Scientist: The target is pyridoxamine 5'-phosphate oxidase from Microbacteriaceae, possibly just one domain of it, and the starting design is a 94-residue minibinder.

Target sequence: MNPLSAALPEAEWSPQGPVLELPDDQSWERLRERSLGHLGVSVDGQPEIYPVNYVCDRQTVLFRTAAGEKLRDLMINRRVAFEVDAEVENGTWSVVVSGRASVLPEEPPLSVELRDSMPPWIPTQEAIWVCIVAEHIRGRQFEHHLPIGRI

Starting design: KKSKYEDGAYFQYYDEDEDIIRVFQPVDEDLVGPNGQYLDPTDEDEEIEFRVYTYNLKTGKSKKDTIYIPKKDFSNDEEVFIEKLEELYKKQKQ

The predicted pose of the binder on its target:
Amino acid sequence: MNPLSAALPEAEWSPQGPVLELPDDQSWERLRERSLGHLGVSVDGQPEIYPVNYVCDRQTVLFRTAAGEKLRDLMINRRVAFEVDAEVENGTWSVVVSGRASVLPEEPPLSVELRDSMPPWIPTQEAIWVCIVAEHIRGRQFEHHLPIGRI
Amino acid sequence: KKSKYEDGAYFQYYDEDEDIIRVFQPVDEDLVGPNGQYLDPTDEDEEIEFRVYTYNLKTGKSKKDTIYIPKKDFSNDEEVFIEKLEELYKKQKQ
Repeated sequence: MNPLSAALPEAEWSPQGPVLELPDDQSWERLRERSLGHLGVSVDGQPEIYPVNYVCDRQTVLFRTAAGEKLRDLMINRRVAFEVDAEVENGTWSVVVSGRASVLPEEPPLSVELRDSMPPWIPTQEAIWVCIVAEHIRGRQFEHHLPIGRI
Repeated sequence: KKSKYEDGAYFQYYDEDEDIIRVFQPVDEDLVGPNGQYLDPTDEDEEIEFRVYTYNLKTGKSKKDTIYIPKKDFSNDEEVFIEKLEELYKKQKQ
């Protein structure tokens, strides 16, 4: 590994970092290791982004929500994007899932590990569960091991 | 059954005027395809049982019901089928 070289004041800047396309299974593994993501919805061409606490059961993203604008938007347009990113020791990764959202009839039968990974439900309204069934997943990782770093 | 999330086992209707969601789930998911197709080559029953979950978004309350869908009311178009499910729900439950 060759870390970034220091740039001289007059050196030409070349922002170079490898962008690694993650295999699908690694993209899913990244999602399973986190609990906060961003739900993208669009109604009549107006995009909205909502933070959600989620779990990932196999290739399905699951989250809880109270009644509100987020849920109404999902009922109008079920096609969603779901994004998670994080900084790690050697870079930053981002995963985007595209798919369809559905309201579940009841709390999903999550494994003990998945249930324990979620924060408690605090709002006074009954939780409504939503699943996102993926049609596409795309993971990318930006490595911080740039061959040449110049400002 | 591999995953009850991935096979489109739920049909959902949003009544914007009443601000309610209804989720329709066949009791036997193997009989119903994702677009409302009737899938049983051997089933002689005239009606298929569905669980129905109603969420009132104004009050935050929910309820459960059961309805029965005649075979003749199945379709190959998800939107058509969902509207039929809601129509039959209102007819059977007032």

How does it sit?

Colleague: The structures and binding outcomes here are all computed, and none is measured. The binder lays its strands across the target's S102 to P105 stretch and a neighboring helix bearing L71, R72 and M75. Binder Q12, Y14 and I21 meet M75, V23 and Y55 meet V103, and Y5 and Y10 meet L104. Salt bridges join binder D19 to target R72, binder K64 to target E106, and binder E78 to target R78 and R100.

Scientist: True or false: relative to the starting design, Q12->Y is predicted to favor binding.

Colleague: False; it is predicted to disfavor binding strongly. Q12, on the binder's first strand, fits against target M75, R78 and S102 and hydrogen-bonds to the V103 backbone. Tyrosine keeps most of this but loses S102, while binder K4, Y14 and Y53 lose contacts with target P109, M75 and E106, respectively. A rigid ring may be too bulky here and unsettle its neighbors. The starting design remains the incumbent.

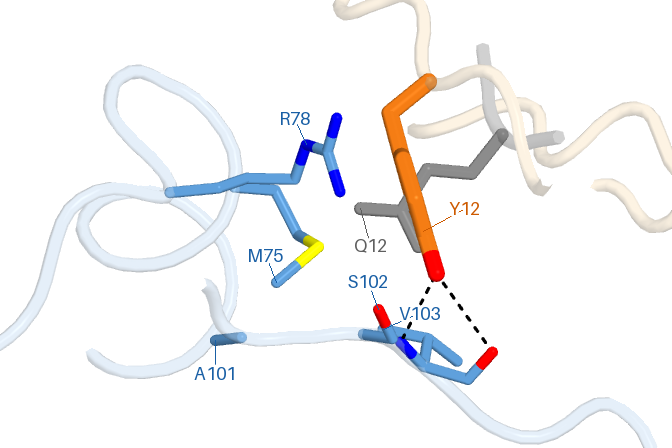
Q12->Y near target M75, R78, S102 and V103, with the old side chain gray, the new one orange and target residues blue. In every panel, a dashed line is a polar contact in that particular model; a bond that most other predictions lack is treated as absent in the text.

Scientist: What is the predicted binding consequence of K1->G?

Colleague: None. The lysine at the binder's N-terminus has no lasting contact with the target, and glycine only grazes target R58. Little is given up or gained, and the incumbent stays.

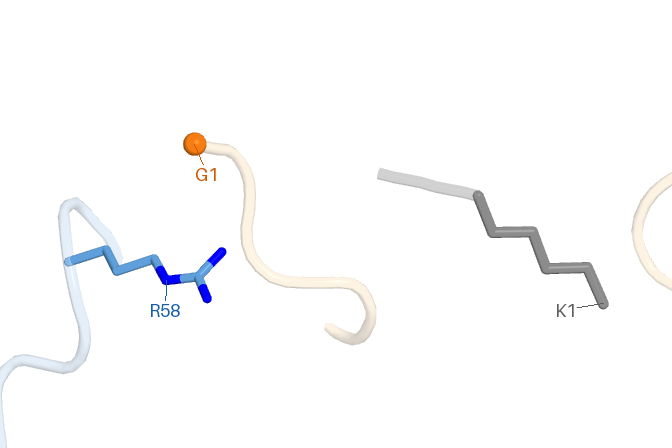
K1->G beside target R58, with the old binder laid onto the new pose.

Scientist: True or false: with K2->L, the binder is no longer expected to bind as well as the incumbent.

Colleague: False; it is expected to bind about as well. Neither side chain holds a contact from this loop, so the leucine apparently finds no hydrophobic partner. Binder K4 leaves target P109 at no evident cost. The edit is not kept.

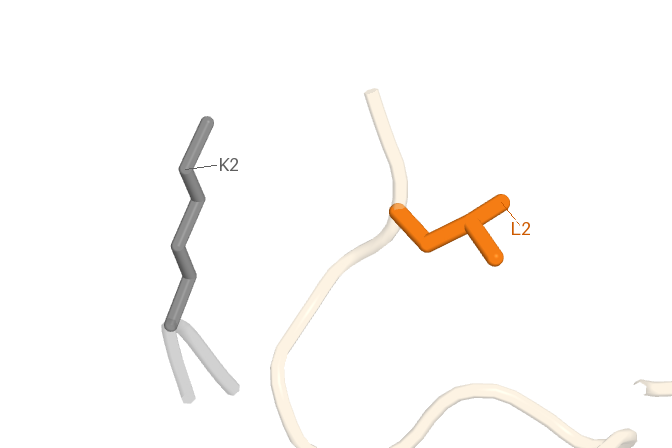
K2->L, with the old binder laid onto the new pose and no target residue near enough to draw.

Scientist: How does predicted affinity change with V23->T?

Colleague: Predicted affinity rises. Valine on the binder's second strand rests against target V103 and P105, whereas threonine, similar in shape but polar, touches them more lightly. Around it, binder Y5 gains target P109, Y10 trades P105 for S102, and I21 trades L71 for V103. The benefit may lie in that resettling, since threonine's own contacts don't explain it. This variant becomes the incumbent.

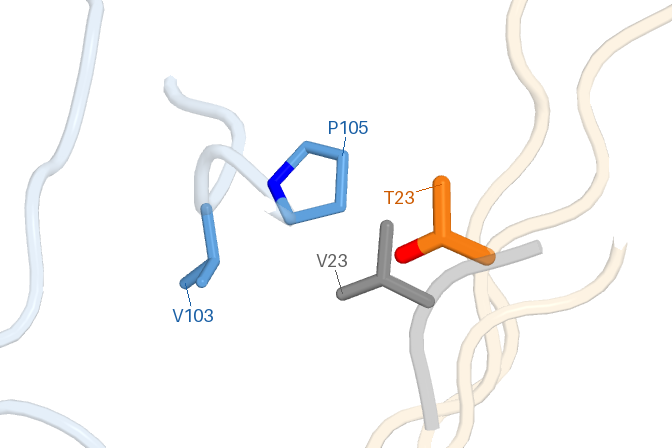
V23->T beside target V103 and P105.

Scientist: True or false: relative to the incumbent, Y53->R would favor binding in the predictions.

Colleague: True. Tyrosine on the binder's third strand leans against target P105 and E106. Arginine instead hydrogen-bonds to the P105 backbone and forms a salt bridge with target E126. Binder Y10 also gains hydrogen bonds to target S102 and the V103 backbone. A long, positive hydrogen-bond donor plausibly suits this acidic edge better than a ring. R53 joins T23 in the new incumbent.

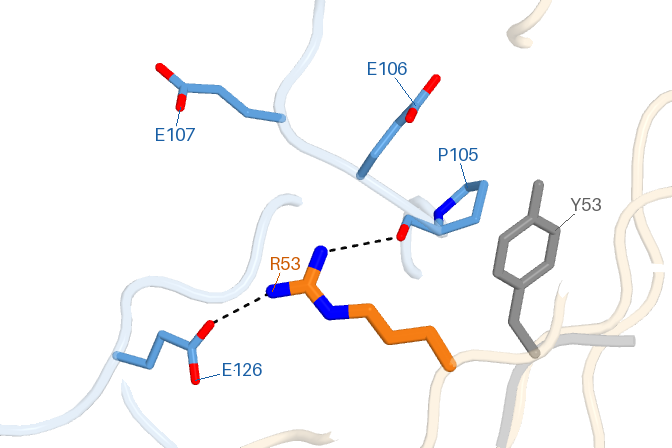
Y53->R among target P105, E106, E107 and E126.

Scientist: Give me a verdict on the predicted effect of Y10->W + Q12->N + T23->V.

Colleague: Improvement. In the binder's loop, W10 keeps tyrosine's hydrogen bonds to target S102 and the V103 backbone, stays against L104 and P105, and extends to C131. The shorter N12 keeps its bond to the V103 backbone and its contact with M75, while exchanging S102 for closer contact with V103. Restored V23 meets both V103 and P105, where threonine by now meets only P105. Elsewhere, binder S3 picks up target R58 and T60, and binder E6 reaches V133.

Scientist: So is valine preferable to threonine after all?

Colleague: We can't tell, because the three edits arrive together and none is isolated. Broader hydrophobic coverage with the hydrogen bonds preserved is a reasonable reading of the whole set. All three pass into the incumbent.

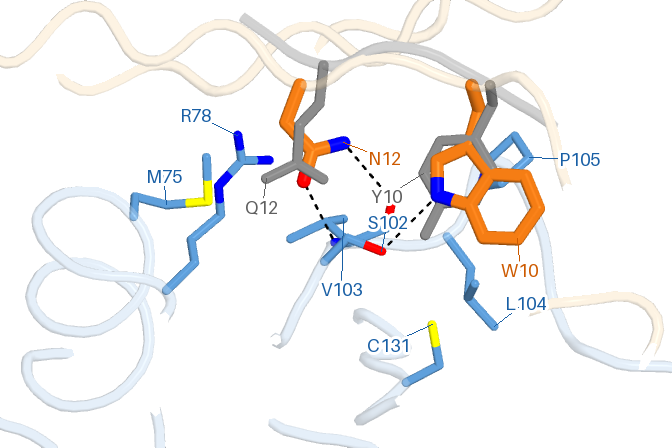
Y10->W and Q12->N with target M75, R78, S102 to P105, and C131.

Scientist: True or false: with Y14->A + E16->K + D19->S, predicted binding falls short of the incumbent's.

Colleague: True, it is predicted to bind less well. These positions face the target's helix. Alanine on the binder's first strand still reaches target M75, though it offers less surface. Loop residue E16 only brushes target I76, while K16 bonds to target R72 through its own backbone. On the second strand, serine gives up D19's salt bridge to R72. Removing two negative charges and adding a positive one near an arginine could be the cost, but so could losing the ring. The set is dropped.

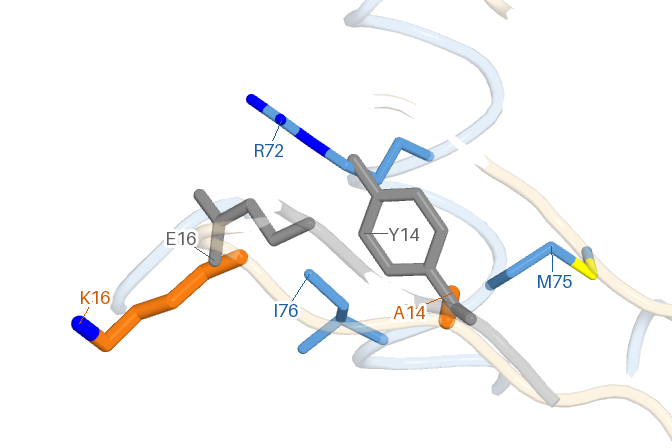
Y14->A and E16->K near target R72, M75 and I76.

Scientist: What happens to predicted affinity with I21->W?

Colleague: It falls sharply. Isoleucine on the binder's second strand nestles among target L71, M75 and V103. Tryptophan touches all of these and adds L74, but binder N12 loses M75 and binder S62 loses its backbone bond to target E126. The large ring probably crowds this hydrophobic patch and shifts the surrounding fit. The incumbent keeps I21.

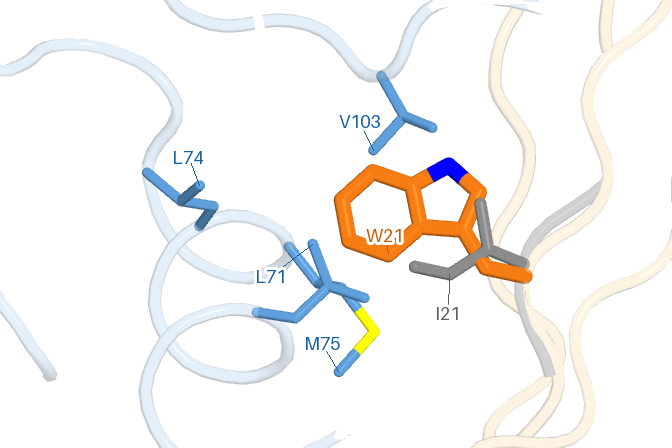
I21->W among target L71, L74, M75 and V103.

Scientist: True or false: the predictions favor Y55->G over the incumbent.

Colleague: False; they disfavor it heavily. From the binder's third strand, Y55 covers target V103 and I128, and glycine reaches neither. Target E126 also loses its salt bridge with binder R53 and its backbone pairing with binder G60. Removing the side chain likely leaves a gap, and glycine's flexibility may loosen the strand too. The incumbent stands.

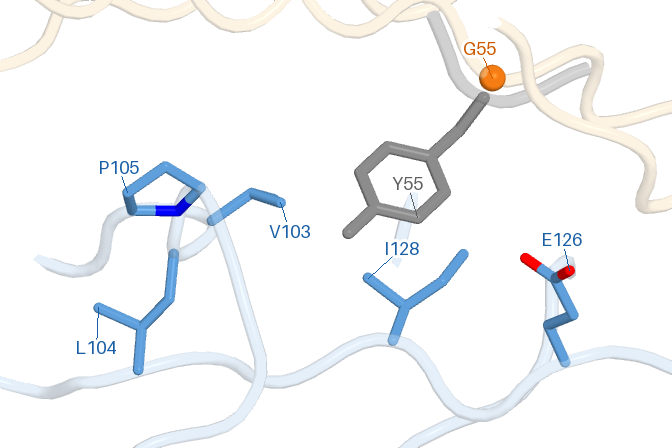
Y55->G with target V103, L104, P105, E126 and I128.

Scientist: And a verdict on the expected binding consequence of Y14->F?

Colleague: None. Tyrosine lies against target M75, and phenylalanine lies against R72, M75 and I76. The hydroxyl seems dispensable, yet the wider contact brings no clear predicted gain. Y14 stays.

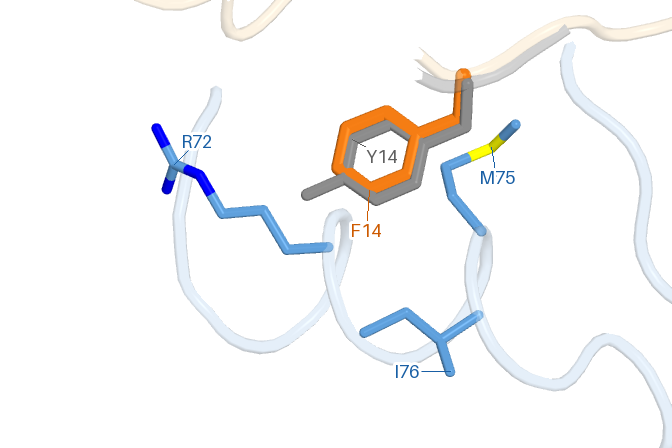
Y14->F beside target R72, M75 and I76.

Scientist: True or false: with Y55->I, the binder is no longer modelled to bind as well as the incumbent.

Colleague: False; it is modelled to bind about as well. Isoleucine holds target I128 but lets go of V103. Binder N12 gains target R78 and binder L57 gains L71, while the G60 backbone pairing and binder E78's bridge to target R100 disappear. Taken with the glycine result, this suggests position 55 needs hydrophobic bulk, which need not be aromatic. The incumbent is unchanged.

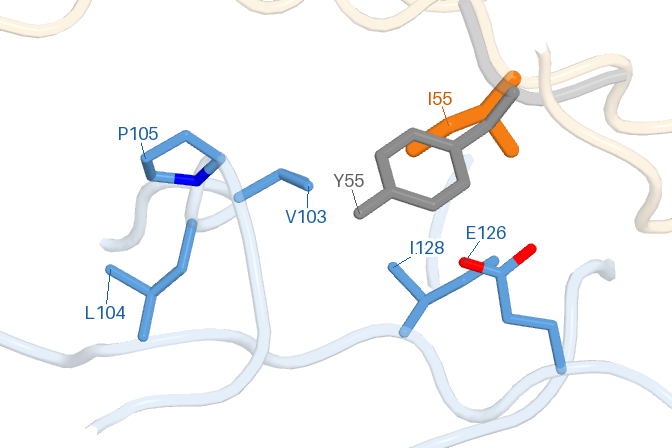
Y55->I with target V103, L104, P105, E126 and I128.

Scientist: Describe the change in predicted affinity from S62->R.

Colleague: Predicted affinity holds steady. Serine on the binder's fourth strand hydrogen-bonds to target E126 through both backbone and side chain. Arginine makes a salt bridge with E126 and bonds to the backbone of E126 and A127, but binder R53 loses its own bridge to that glutamate. One arginine seems simply to replace the other as its partner, so S62 stays.

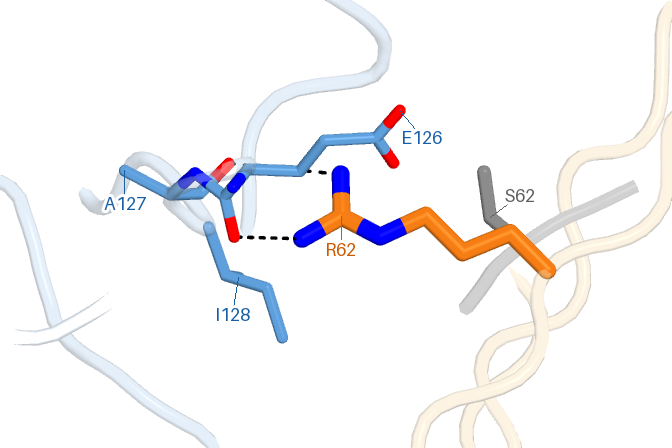
S62->R near target E126, A127 and I128.

Scientist: True or false: compared with the incumbent, S3->G should help predicted binding.

Colleague: False; predicted binding is essentially unaffected. In the binder's N-terminal loop, serine touches target R58 and hydrogen-bonds to T60. Glycine does neither, but binder Y5 regains a hydrogen bond to target D57 and a contact with P108, which may compensate. The edit is left out.

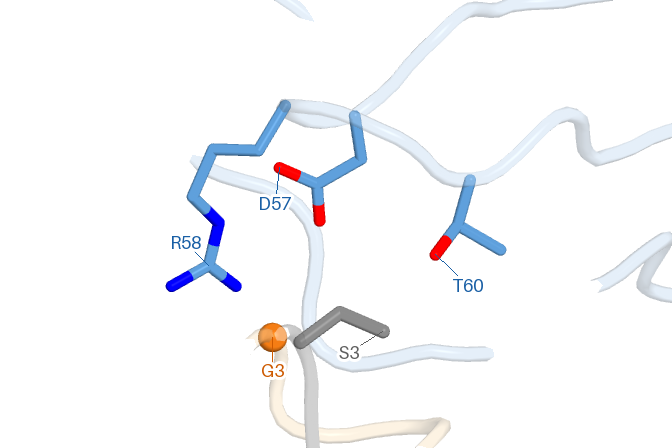
S3->G near target D57, R58 and T60.

Scientist: How would you sum up the predicted effect of K4->R?

Colleague: Neutral. Lysine in that same loop skims target P109, and arginine skims R58 and P109. Binder S3 slips off target R58 and binder I21 off V103, without apparent penalty. The charge is the same and neither side chain is much engaged, so little change makes sense. K4 is retained.

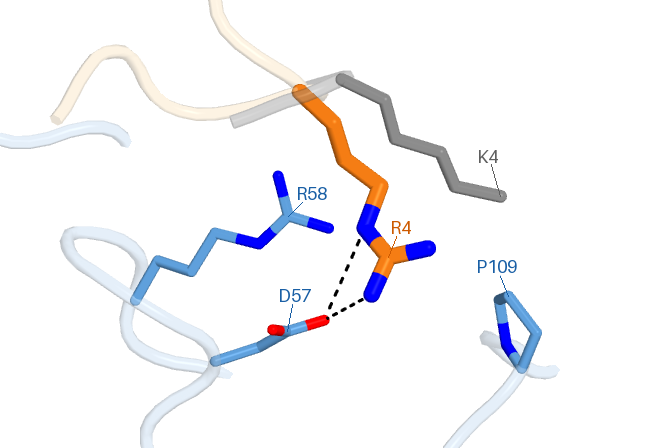
K4->R near target D57, R58 and P109.

Scientist: True or false: K2->Q leaves the binder with weaker predicted binding than the incumbent.

Colleague: False; predicted binding is about equal. In the incumbent, K2's backbone hydrogen-bonds to target R58. Glutamine has only a faint contact with target Q59, while binder Y5 gains P108. As with leucine earlier, the side chain here appears to matter little, and the edit is not adopted.

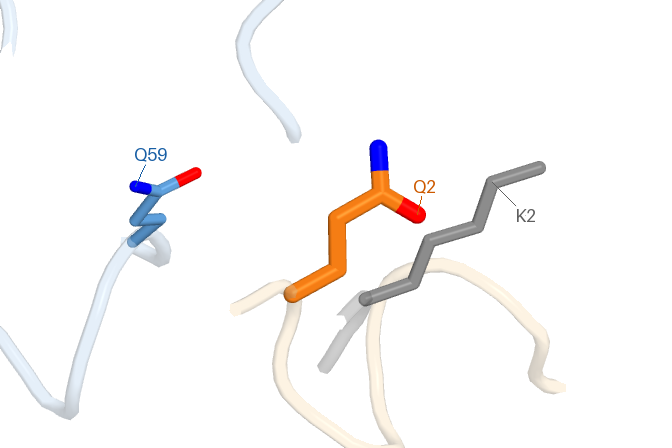
K2->Q beside target Q59, with the old binder laid onto the new pose.

Scientist: Which design comes out best overall?

Colleague: The one differing from the start by Y10->W + Q12->N + Y53->R, with position 23 back at valine. It is predicted to bind far better than the starting design, and its modelled interface is confident.

Final design: KKSKYEDGAWFNYYDEDEDIIRVFQPVDEDLVGPNGQYLDPTDEDEEIEFRVRTYNLKTGKSKKDTIYIPKKDFSNDEEVFIEKLEELYKKQKQ

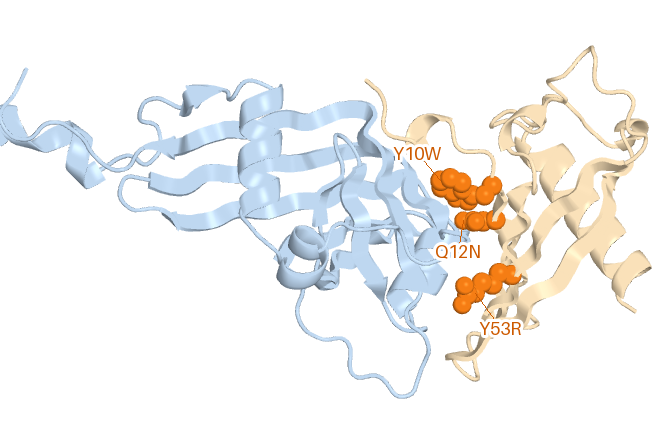
The whole final complex, with the target pale blue, the binder pale orange and side chains that differ from the start as orange spheres.

Scientist: What does this target want from a binder?

Colleague: The predictions favor well-fitted hydrophobic cover over the target's V103 to P105 stretch, M75 and I128, supported by hydrogen bonds to its exposed backbone. On the binder, that means a hydrogen-bonding aromatic at 10, a compact amide at 12, a medium aliphatic residue at 21, a small branched one at 23, and a substantial hydrophobe such as tyrosine or isoleucine at 55. At the edges, they favor arginine at 53 for target P105 and E126, and less certainly a ring at 14 with an acid at 19 facing target R72.

They disfavor large rings at 12 and 21 and stripping the side chain from 55. A second arginine aimed at target E126 adds no predicted affinity, and neither do the edits tried in the binder's first four residues.